# Tracing a nanobody's interface with a DUF2007 protein

The surface this nanobody covers includes a strand near the target's N-terminus, a neighboring loop rich in aromatic residues, and an acidic, proline-rich tail. The target is a bacterial DUF2007 domain-containing protein, possibly just one domain of it. All structures and outcomes here are model predictions rather than experimental results.

Target sequence: MVLNMKSITLNIQPTVEAIRDQSILEKNGIRAVVIPHYKAPSFYVGDNQISELLVMDHQEQEAREILGLPDEPPEFTG

Starting nanobody: QVQLVESGGGLVQAGGSLRLSCAASGFTSRILLMYWYRQAPGKEREWVAAIFSTGNRTEYADSVKGRFTISRDNAKNTVYLQMNSLKPEDTAVYYCYVRQGGEYWGQGTQVTVSA

Folding the sequences together gives this model.
């Protein structure tokens, strides 16, 4: 089965915390990916202690509820 | 289109204080991590501080710990850098930076600290 829709970034956080959250989501049937987040332009080798936590967009709301993350505030839509 | 605009820079005597602002617009979702960087004449751009959108996590470069405080006002989509006990070596152009849906730098605001 291909879950190729769009992925979204739920959070940017220290890598240890991202891995913990990834494990929580996977225990709840939500596939999550942790990728490095670089701090600076491409020539600056970033600290890979910061990571992005990604889920599929159709599972965003469920993932936020499981992790206790806040909903998207309306003022940030533009 | 995403825009970051810094303000609040200026000339101040050593020991003084300034508060920088970074107003963000055009993002389609919550800004999850925002940074302040600075660049002094003849030096490479260096990281100063960062603030995460979740948790109460802030991070600082050793050279500014205890003197600078980063904060945010989510209602205004604005991040601040309160700079106290300023030293001449804090003289630099200060930039806000976001890497989310692309890389975005503000145009910078000049801070000059006179002896």
């Amino acid at each position: 089965m291909v879950l190729n829709m769009k992925s979204i970034t739920l959070n940017i956080q220290p890598t240890v915390e991202a891995i913990r959250d990834q494990s929580i989501l996977e225990k709840n049937g939500i596939r999550a990916v942790v990728i490095p987040h670089y701090k600076a332009p491409s020539f600056y080798v970033g600290d890979n202690q910061i990571s992005e936590l990604l889920v599929m967009d159709h599972q965003e709301q469920e993932a936020r509820e499981i992790l206790g993350l806040p909903d998207e505030p309306p003022e940030f839509t533009g | 289109q995403v825009q970051l605009v810094e303000s609040g820079g200026g000339l101040v005597q050593a020991g003084g204080s300034l508060r920088l602002s970074c107003a963000a617009s055009g993002f389609t979702s919550r800004i999850l991590l925002m940074y302040w960087y600075r660049q002094a004449p003849g030096k490479e751009r260096e990281w100063v501080a960062a603030i995460f959108s979740t948790g109460n996590r802030t991070e600082y470069a050793d050279s500014v710990k205890g003197r600078f405080t980063i904060s945010r006002d989510n209602a205004k989509n604005t991040v601040y850098l309160q700079m106290n006990s300023l030293k001449p070596e804090d003289t630099a152009v200060y930039y806000c930076y976001v890497r989310q849906g692309g890389e975005y730098w503000g145009q910078g605001t000049q801070v000059t600290v006179s002896a």

Numbering runs sequentially along each chain and follows no antibody scheme. Each trial makes one or more swaps in the parent, meaning the best design so far.

## Trial 1: S29R

The binder's Ser29, in CDR1, hydrogen-bonds backbone to backbone with target Phe76. Built from the starting design, the S29R variant is predicted to be the stronger binder and becomes the parent.

Arg29 forms salt bridges with target Glu60 and Glu72, despite the like charge of target Arg64 nearby. A side chain longer than serine probably makes better use of this patch, though charge need not be the reason.

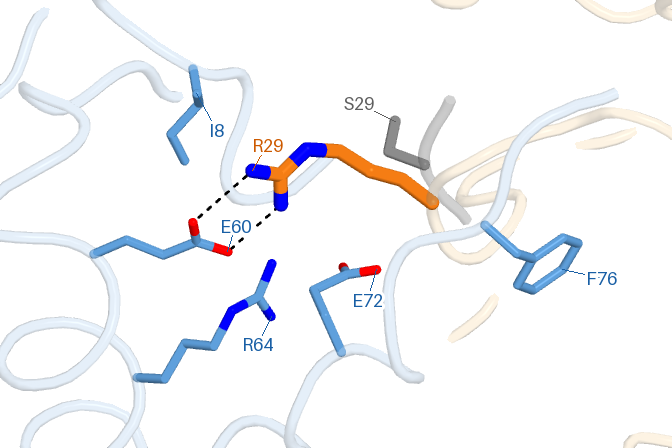
S29R beside target Ile8, Glu60, Arg64, Glu72 and Phe76, with the old side chain gray, the new one orange and target residues blue. Each close-up shows one of several predicted models, with close polar atoms joined by dashes; the text follows the consensus of the predictions, so the two can differ.

## Trial 2: F27W+E103N

Binder Phe27, in CDR1, grazes target Phe76, while Glu103, in CDR3, brushes target Lys39 and Ala40. The binder bearing F27W+E103N is predicted to stick far worse than the parent, which stays.

The variant cannot be placed reliably on the target. Such light contacts do not explain the loss, and neither swap can be singled out.

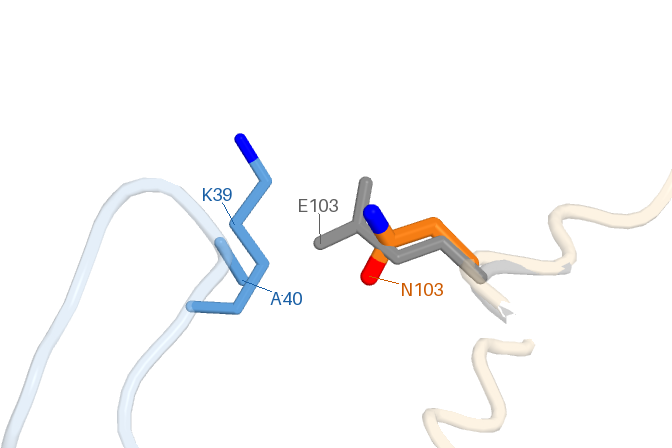
E103N near target Lys39 and Ala40, with the variant laid onto the parent's pose.

## Trial 3: F52T

Binder Phe52, in CDR2, nestles against target Ile12, Gln13, Pro14, Val45 and Ile50. If F52T is applied, predicted binding drops steeply, so the swap is discarded.

No dependable pose emerges. Threonine is small and branched, and probably cannot fill the space that a flat ring occupies.

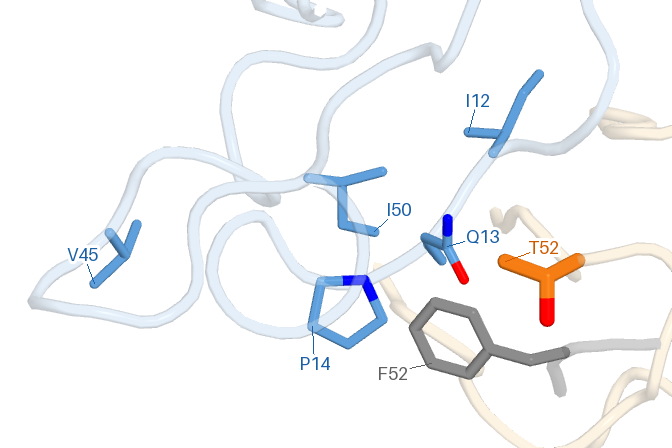
F52T among target Ile12, Gln13, Pro14, Val45 and Ile50.

## Trial 4: Y35H+Y97G

Binder Tyr35, in CDR1, skims target His37 and Val45, and Tyr97, in CDR3, rests on target Ala40. The Y35H+Y97G variant is predicted to be much the weaker binder, and the parent stands.

Its position on the target is uncertain. Shrinking one ring and removing another may strip support from the target's loop or unsettle the nanobody itself; either swap could be responsible.

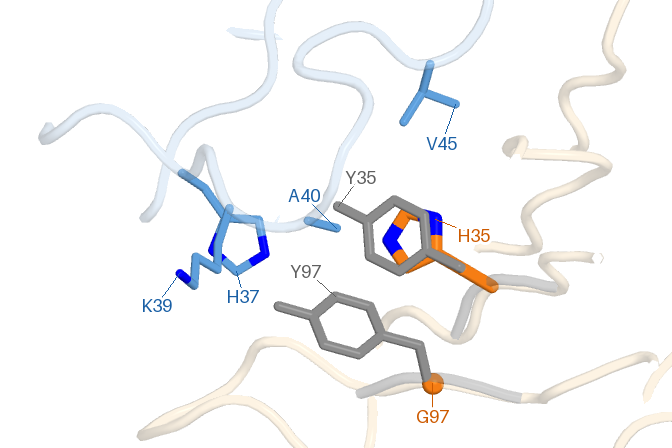
Y35H+Y97G laid onto the parent's pose, near target His37, Lys39, Ala40 and Val45.

## Trial 5: T54Y

Binder Thr54, in CDR2, only just reaches target Asn11 and Leu69. With T54Y, the binder is predicted to stick better than the parent, and the swap is kept.

Tyr54 lies against target Asn11, Leu69 and Pro70 and hydrogen-bonds to Arg64, while binder Arg30 gives up Pro70. The ring probably fills a gap between strand and tail, with its hydroxyl suiting the polar rim.

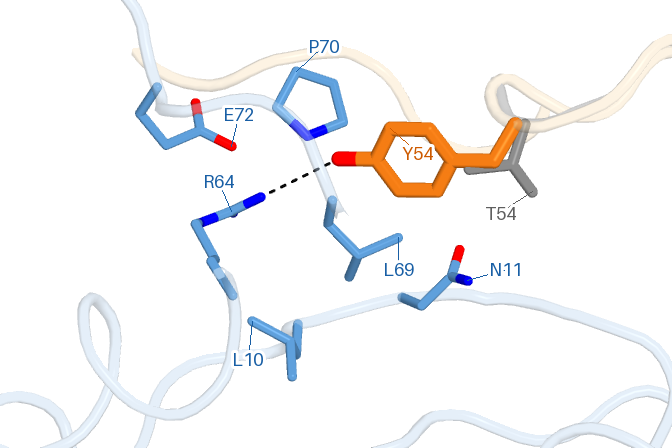
T54Y with target Leu10, Asn11, Arg64, Leu69, Pro70 and Glu72.

## Trial 6: R99V

Binder Arg99, in CDR3, leans on target His37 and Tyr38, hydrogen-bonds to the Tyr38 backbone and forms a salt bridge with target Glu52. Applying R99V leaves predicted binding about flat, so the parent stays.

Val99 touches target His37 and Lys39 without those polar bonds. They may be worth little, since water competes for exposed charges.

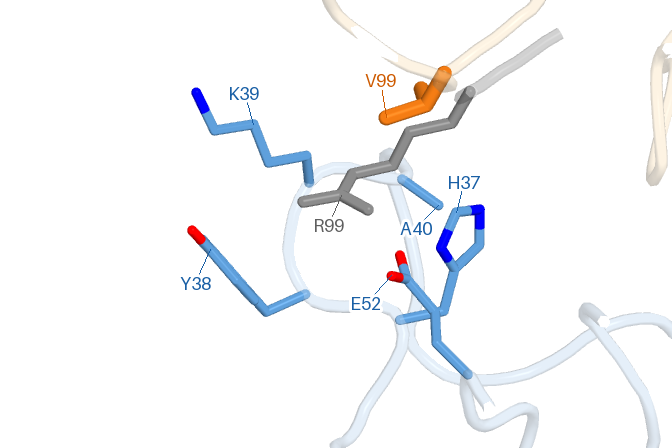
R99V near target His37, Tyr38, Lys39, Ala40 and Glu52.

## Trial 7: F27W

In the current parent, binder Phe27 has no consistent contact with the target. The F27W variant is predicted to be neither stronger nor weaker, and is set aside.

Trp27 makes backbone hydrogen bonds with target Phe76 and Thr77, and binder Arg30 gains tail contacts, to no evident benefit. This tolerance casts suspicion on E103N in trial 2, although the parent was different then.

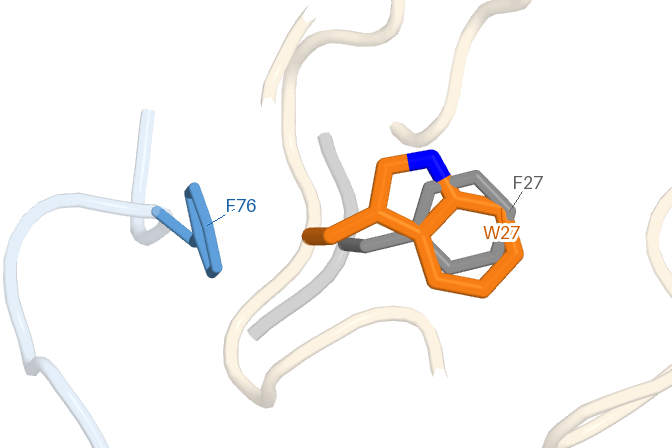
F27W beside target Phe76.

## Trial 8: F27W+R99V

Binder Phe27 stands clear of the target, while Arg99 engages target His37, Tyr38 and Glu52. The binder bearing F27W+R99V is expected to stick about as well as the parent, which remains.

Val99 again meets target His37 and Lys39, but Trp27 finds no lasting partner, suggesting that its earlier backbone bonds are fragile.

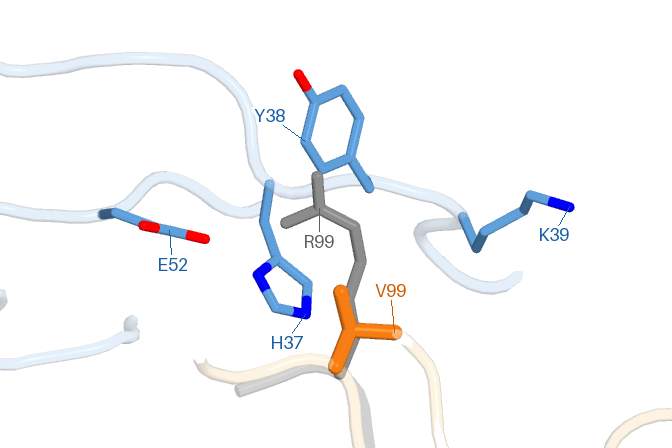
R99V in the double variant, with target His37, Tyr38, Lys39 and Glu52.

## Trial 9: R99E

This swap reverses the charge of binder Arg99, which pairs with target Glu52 and lies along His37 and Tyr38. With R99E applied, predicted binding stays roughly level, and the parent is unchanged.

Glu99 hydrogen-bonds to target His37 and touches Lys39, but sits near the like-charged Glu52. With positive, neutral and negative side chains faring alike, charge seems unimportant here.

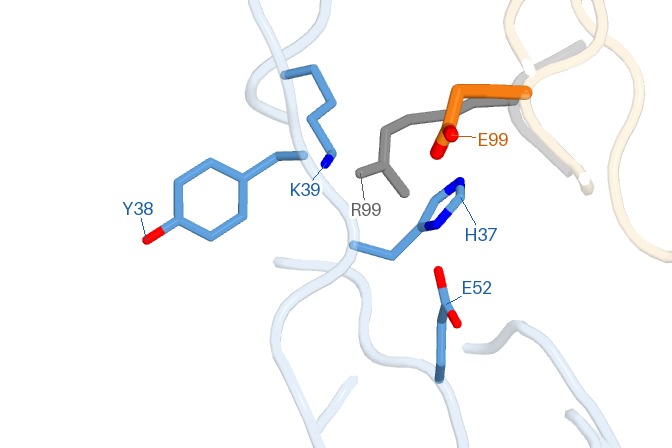
R99E near target His37, Tyr38, Lys39 and Glu52.

## Trial 10: L32F

Binder Leu32, in CDR1, sits against Asn11 and Ile12 of the target's strand. The L32F variant is predicted to be the weaker binder and is dropped.

Phe32 spreads along the strand from Thr9 to Ile12. Touching more does not mean fitting better: the rigid ring may suit this site less well than leucine's shape.

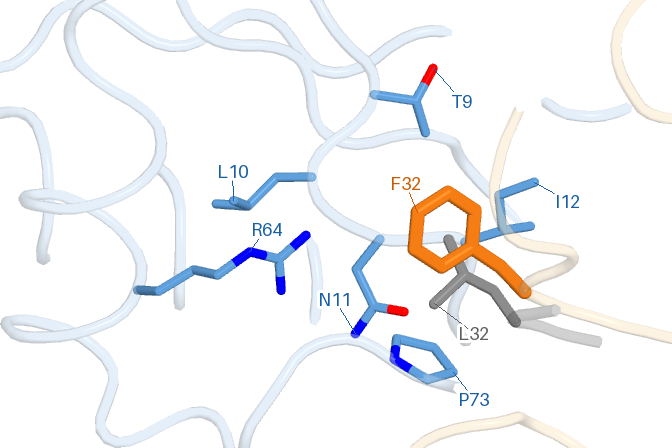
L32F with target Thr9, Leu10, Asn11, Ile12, Arg64 and Pro73.

## Trial 11: F52H+R99V

Binder Phe52 covers target Ile12, Gln13, Pro14 and Ile50, and Arg99 engages target His37, Tyr38 and Glu52. The binder bearing F52H+R99V is predicted to stick better than the parent and replaces it.

His52 hydrogen-bonds to the backbone of target Ile12, and Val99 rests on His37. The pose shifts, taking binder Tyr35 from target Lys39 and Val45 to Pro41 and Tyr44. Since R99V alone changed little, histidine probably drives the gain by keeping a ring while adding a polar bond, though it may need Val99 alongside.

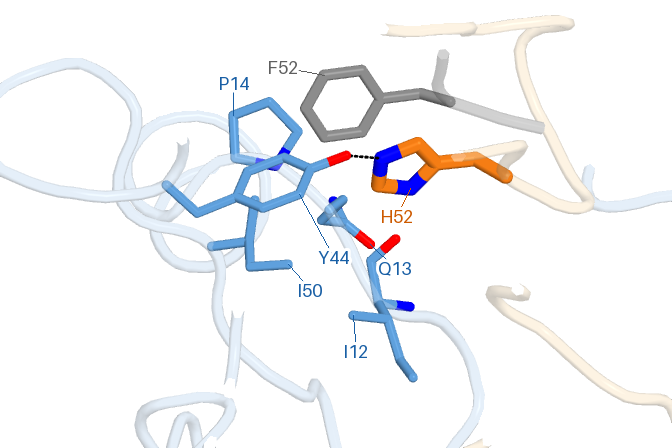
F52H with target Ile12, Gln13, Pro14, Tyr44 and Ile50.

## Trial 12: F27W

In the shifted pose, binder Phe27 still has no regular partner on the target. If F27W is applied to this parent, predicted binding goes up, and the swap is carried forward.

Trp27 merely grazes target Phe76, and binder Val99 picks up target Tyr38. These contacts hardly explain the gain; the larger ring may help shape CDR1 in this pose.

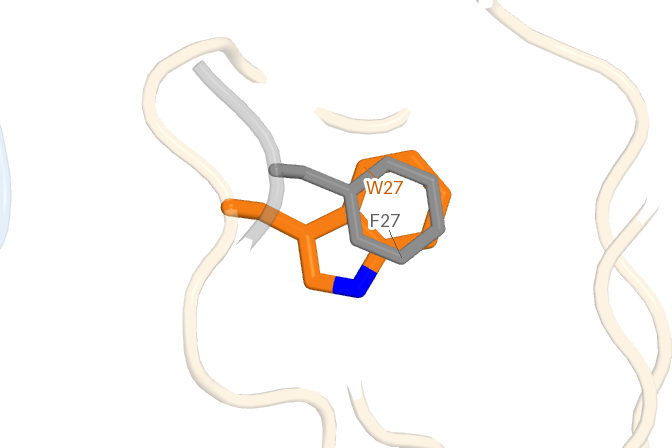
F27W, with no target residue close enough to be drawn.

## Trial 13: L32I

Binder Leu32 now runs along target Thr9, Leu10, Asn11 and Ile12. The L32I variant is predicted to be by far the weaker binder, so leucine stays.

Ile32 loses target Leu10, and binder Arg57 loses both Pro14 and its salt bridge with Glu17. New hydrogen bonds from binder His52 and Tyr54 to the strand do not compensate. Branching closer to the backbone probably changes how the binder seats.

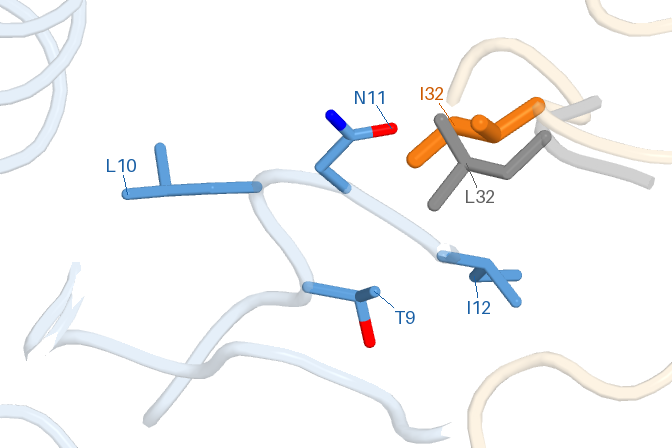
L32I along target Thr9, Leu10, Asn11 and Ile12.

## Trial 14: R29N

Binder Arg29 touches target Ile8 and forms salt bridges with Glu60 and Glu72, close to Arg64. The binder bearing R29N is expected to stick about as well as the parent, which is retained.

Asn29 keeps only Ile8, while binder Ile51, Ser53 and Tyr54 gain contacts with the tail. Those gains, or relief from repulsion by target Arg64, may offset the lost salt bridges.

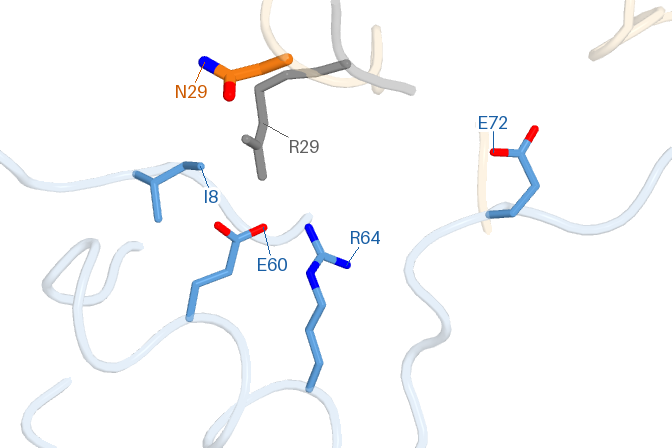
R29N near target Ile8, Glu60, Arg64 and Glu72.

## Trial 15: L33T

Binder Leu33, in CDR1, presses against target Ile12. If L33T is applied, predicted binding falls sharply, and the swap is discarded.

The variant has no trustworthy pose. Shorter, more polar threonine probably leaves a hydrophobic contact unfilled.

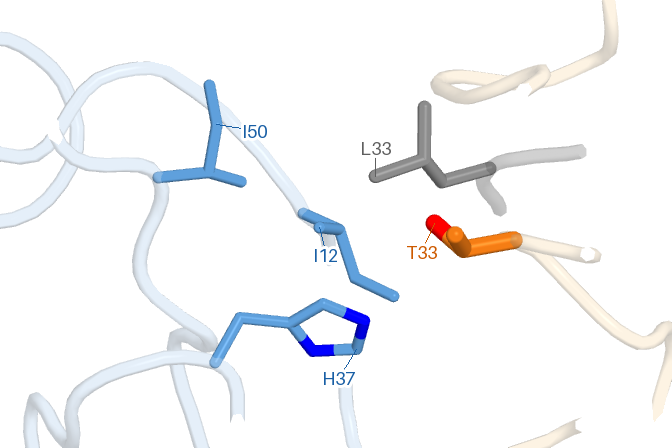
L33T near target Ile12, His37 and Ile50.

## Trial 16: T28M

Binder Thr28, in CDR1, lightly brushes target Phe76. The T28M variant is predicted to be neither stronger nor weaker, and the parent stays.

Met28 just skims target Thr77, so this edge position seems to offer a longer side chain little to hold.

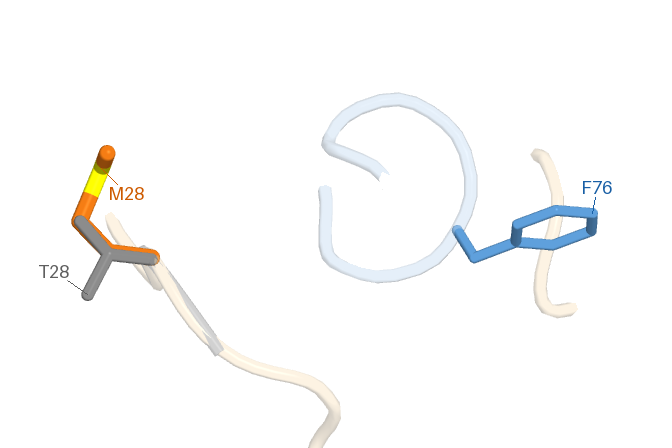
T28M beside target Phe76.

## What this target wants from a binder

The best design comes from trial 12 and carries F27W+S29R+F52H+T54Y+R99V. It has a confidently modelled interface and is predicted to bind far better than the start.

Final nanobody: QVQLVESGGGLVQAGGSLRLSCAASGWTRRILLMYWYRQAPGKEREWVAAIHSYGNRTEYADSVKGRFTISRDNAKNTVYLQMNSLKPEDTAVYYCYVVQGGEYWGQGTQVTVSA

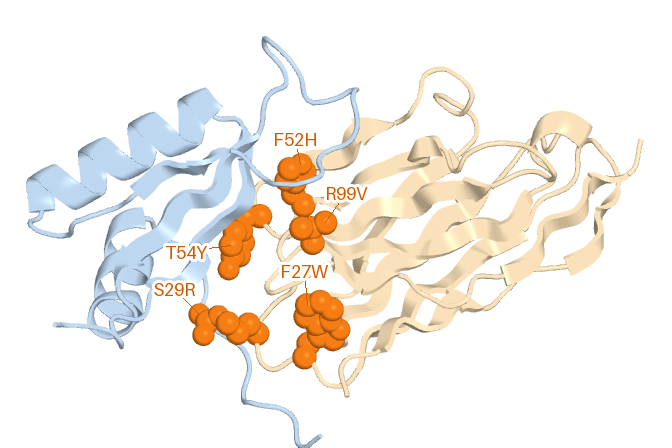
The final complex, with the target pale blue, the binder pale orange and side chains that differ from the start as orange spheres.

The predictions favor a close fit to the target's strand around Asn11 and Ile12. On the binder, that means leucines at 32 and 33, a ring at 52 (histidine is preferred alongside Val99), and tyrosine at 54 to span strand and tail. Tryptophan at 27 helps only in the design that already carries His52 and Val99.

Around this core, binder Arg30 holds the tail, Arg57 pairs with target Glu17, and Tyr35, Tyr37, Trp47 and Glu59 meet the target's loop around Pro41 and Tyr44, though none is tested alone. Binder position 29 does better with arginine than serine, yet later accepts asparagine. Positions 28 and 99 tolerate the swaps tried.

The predictions argue against threonine at binder positions 33 or 52, isoleucine or phenylalanine at 32, and the pairs Y35H+Y97G and F27W+E103N. Overall, they favor side-chain shape at the strand over added charge at the rim.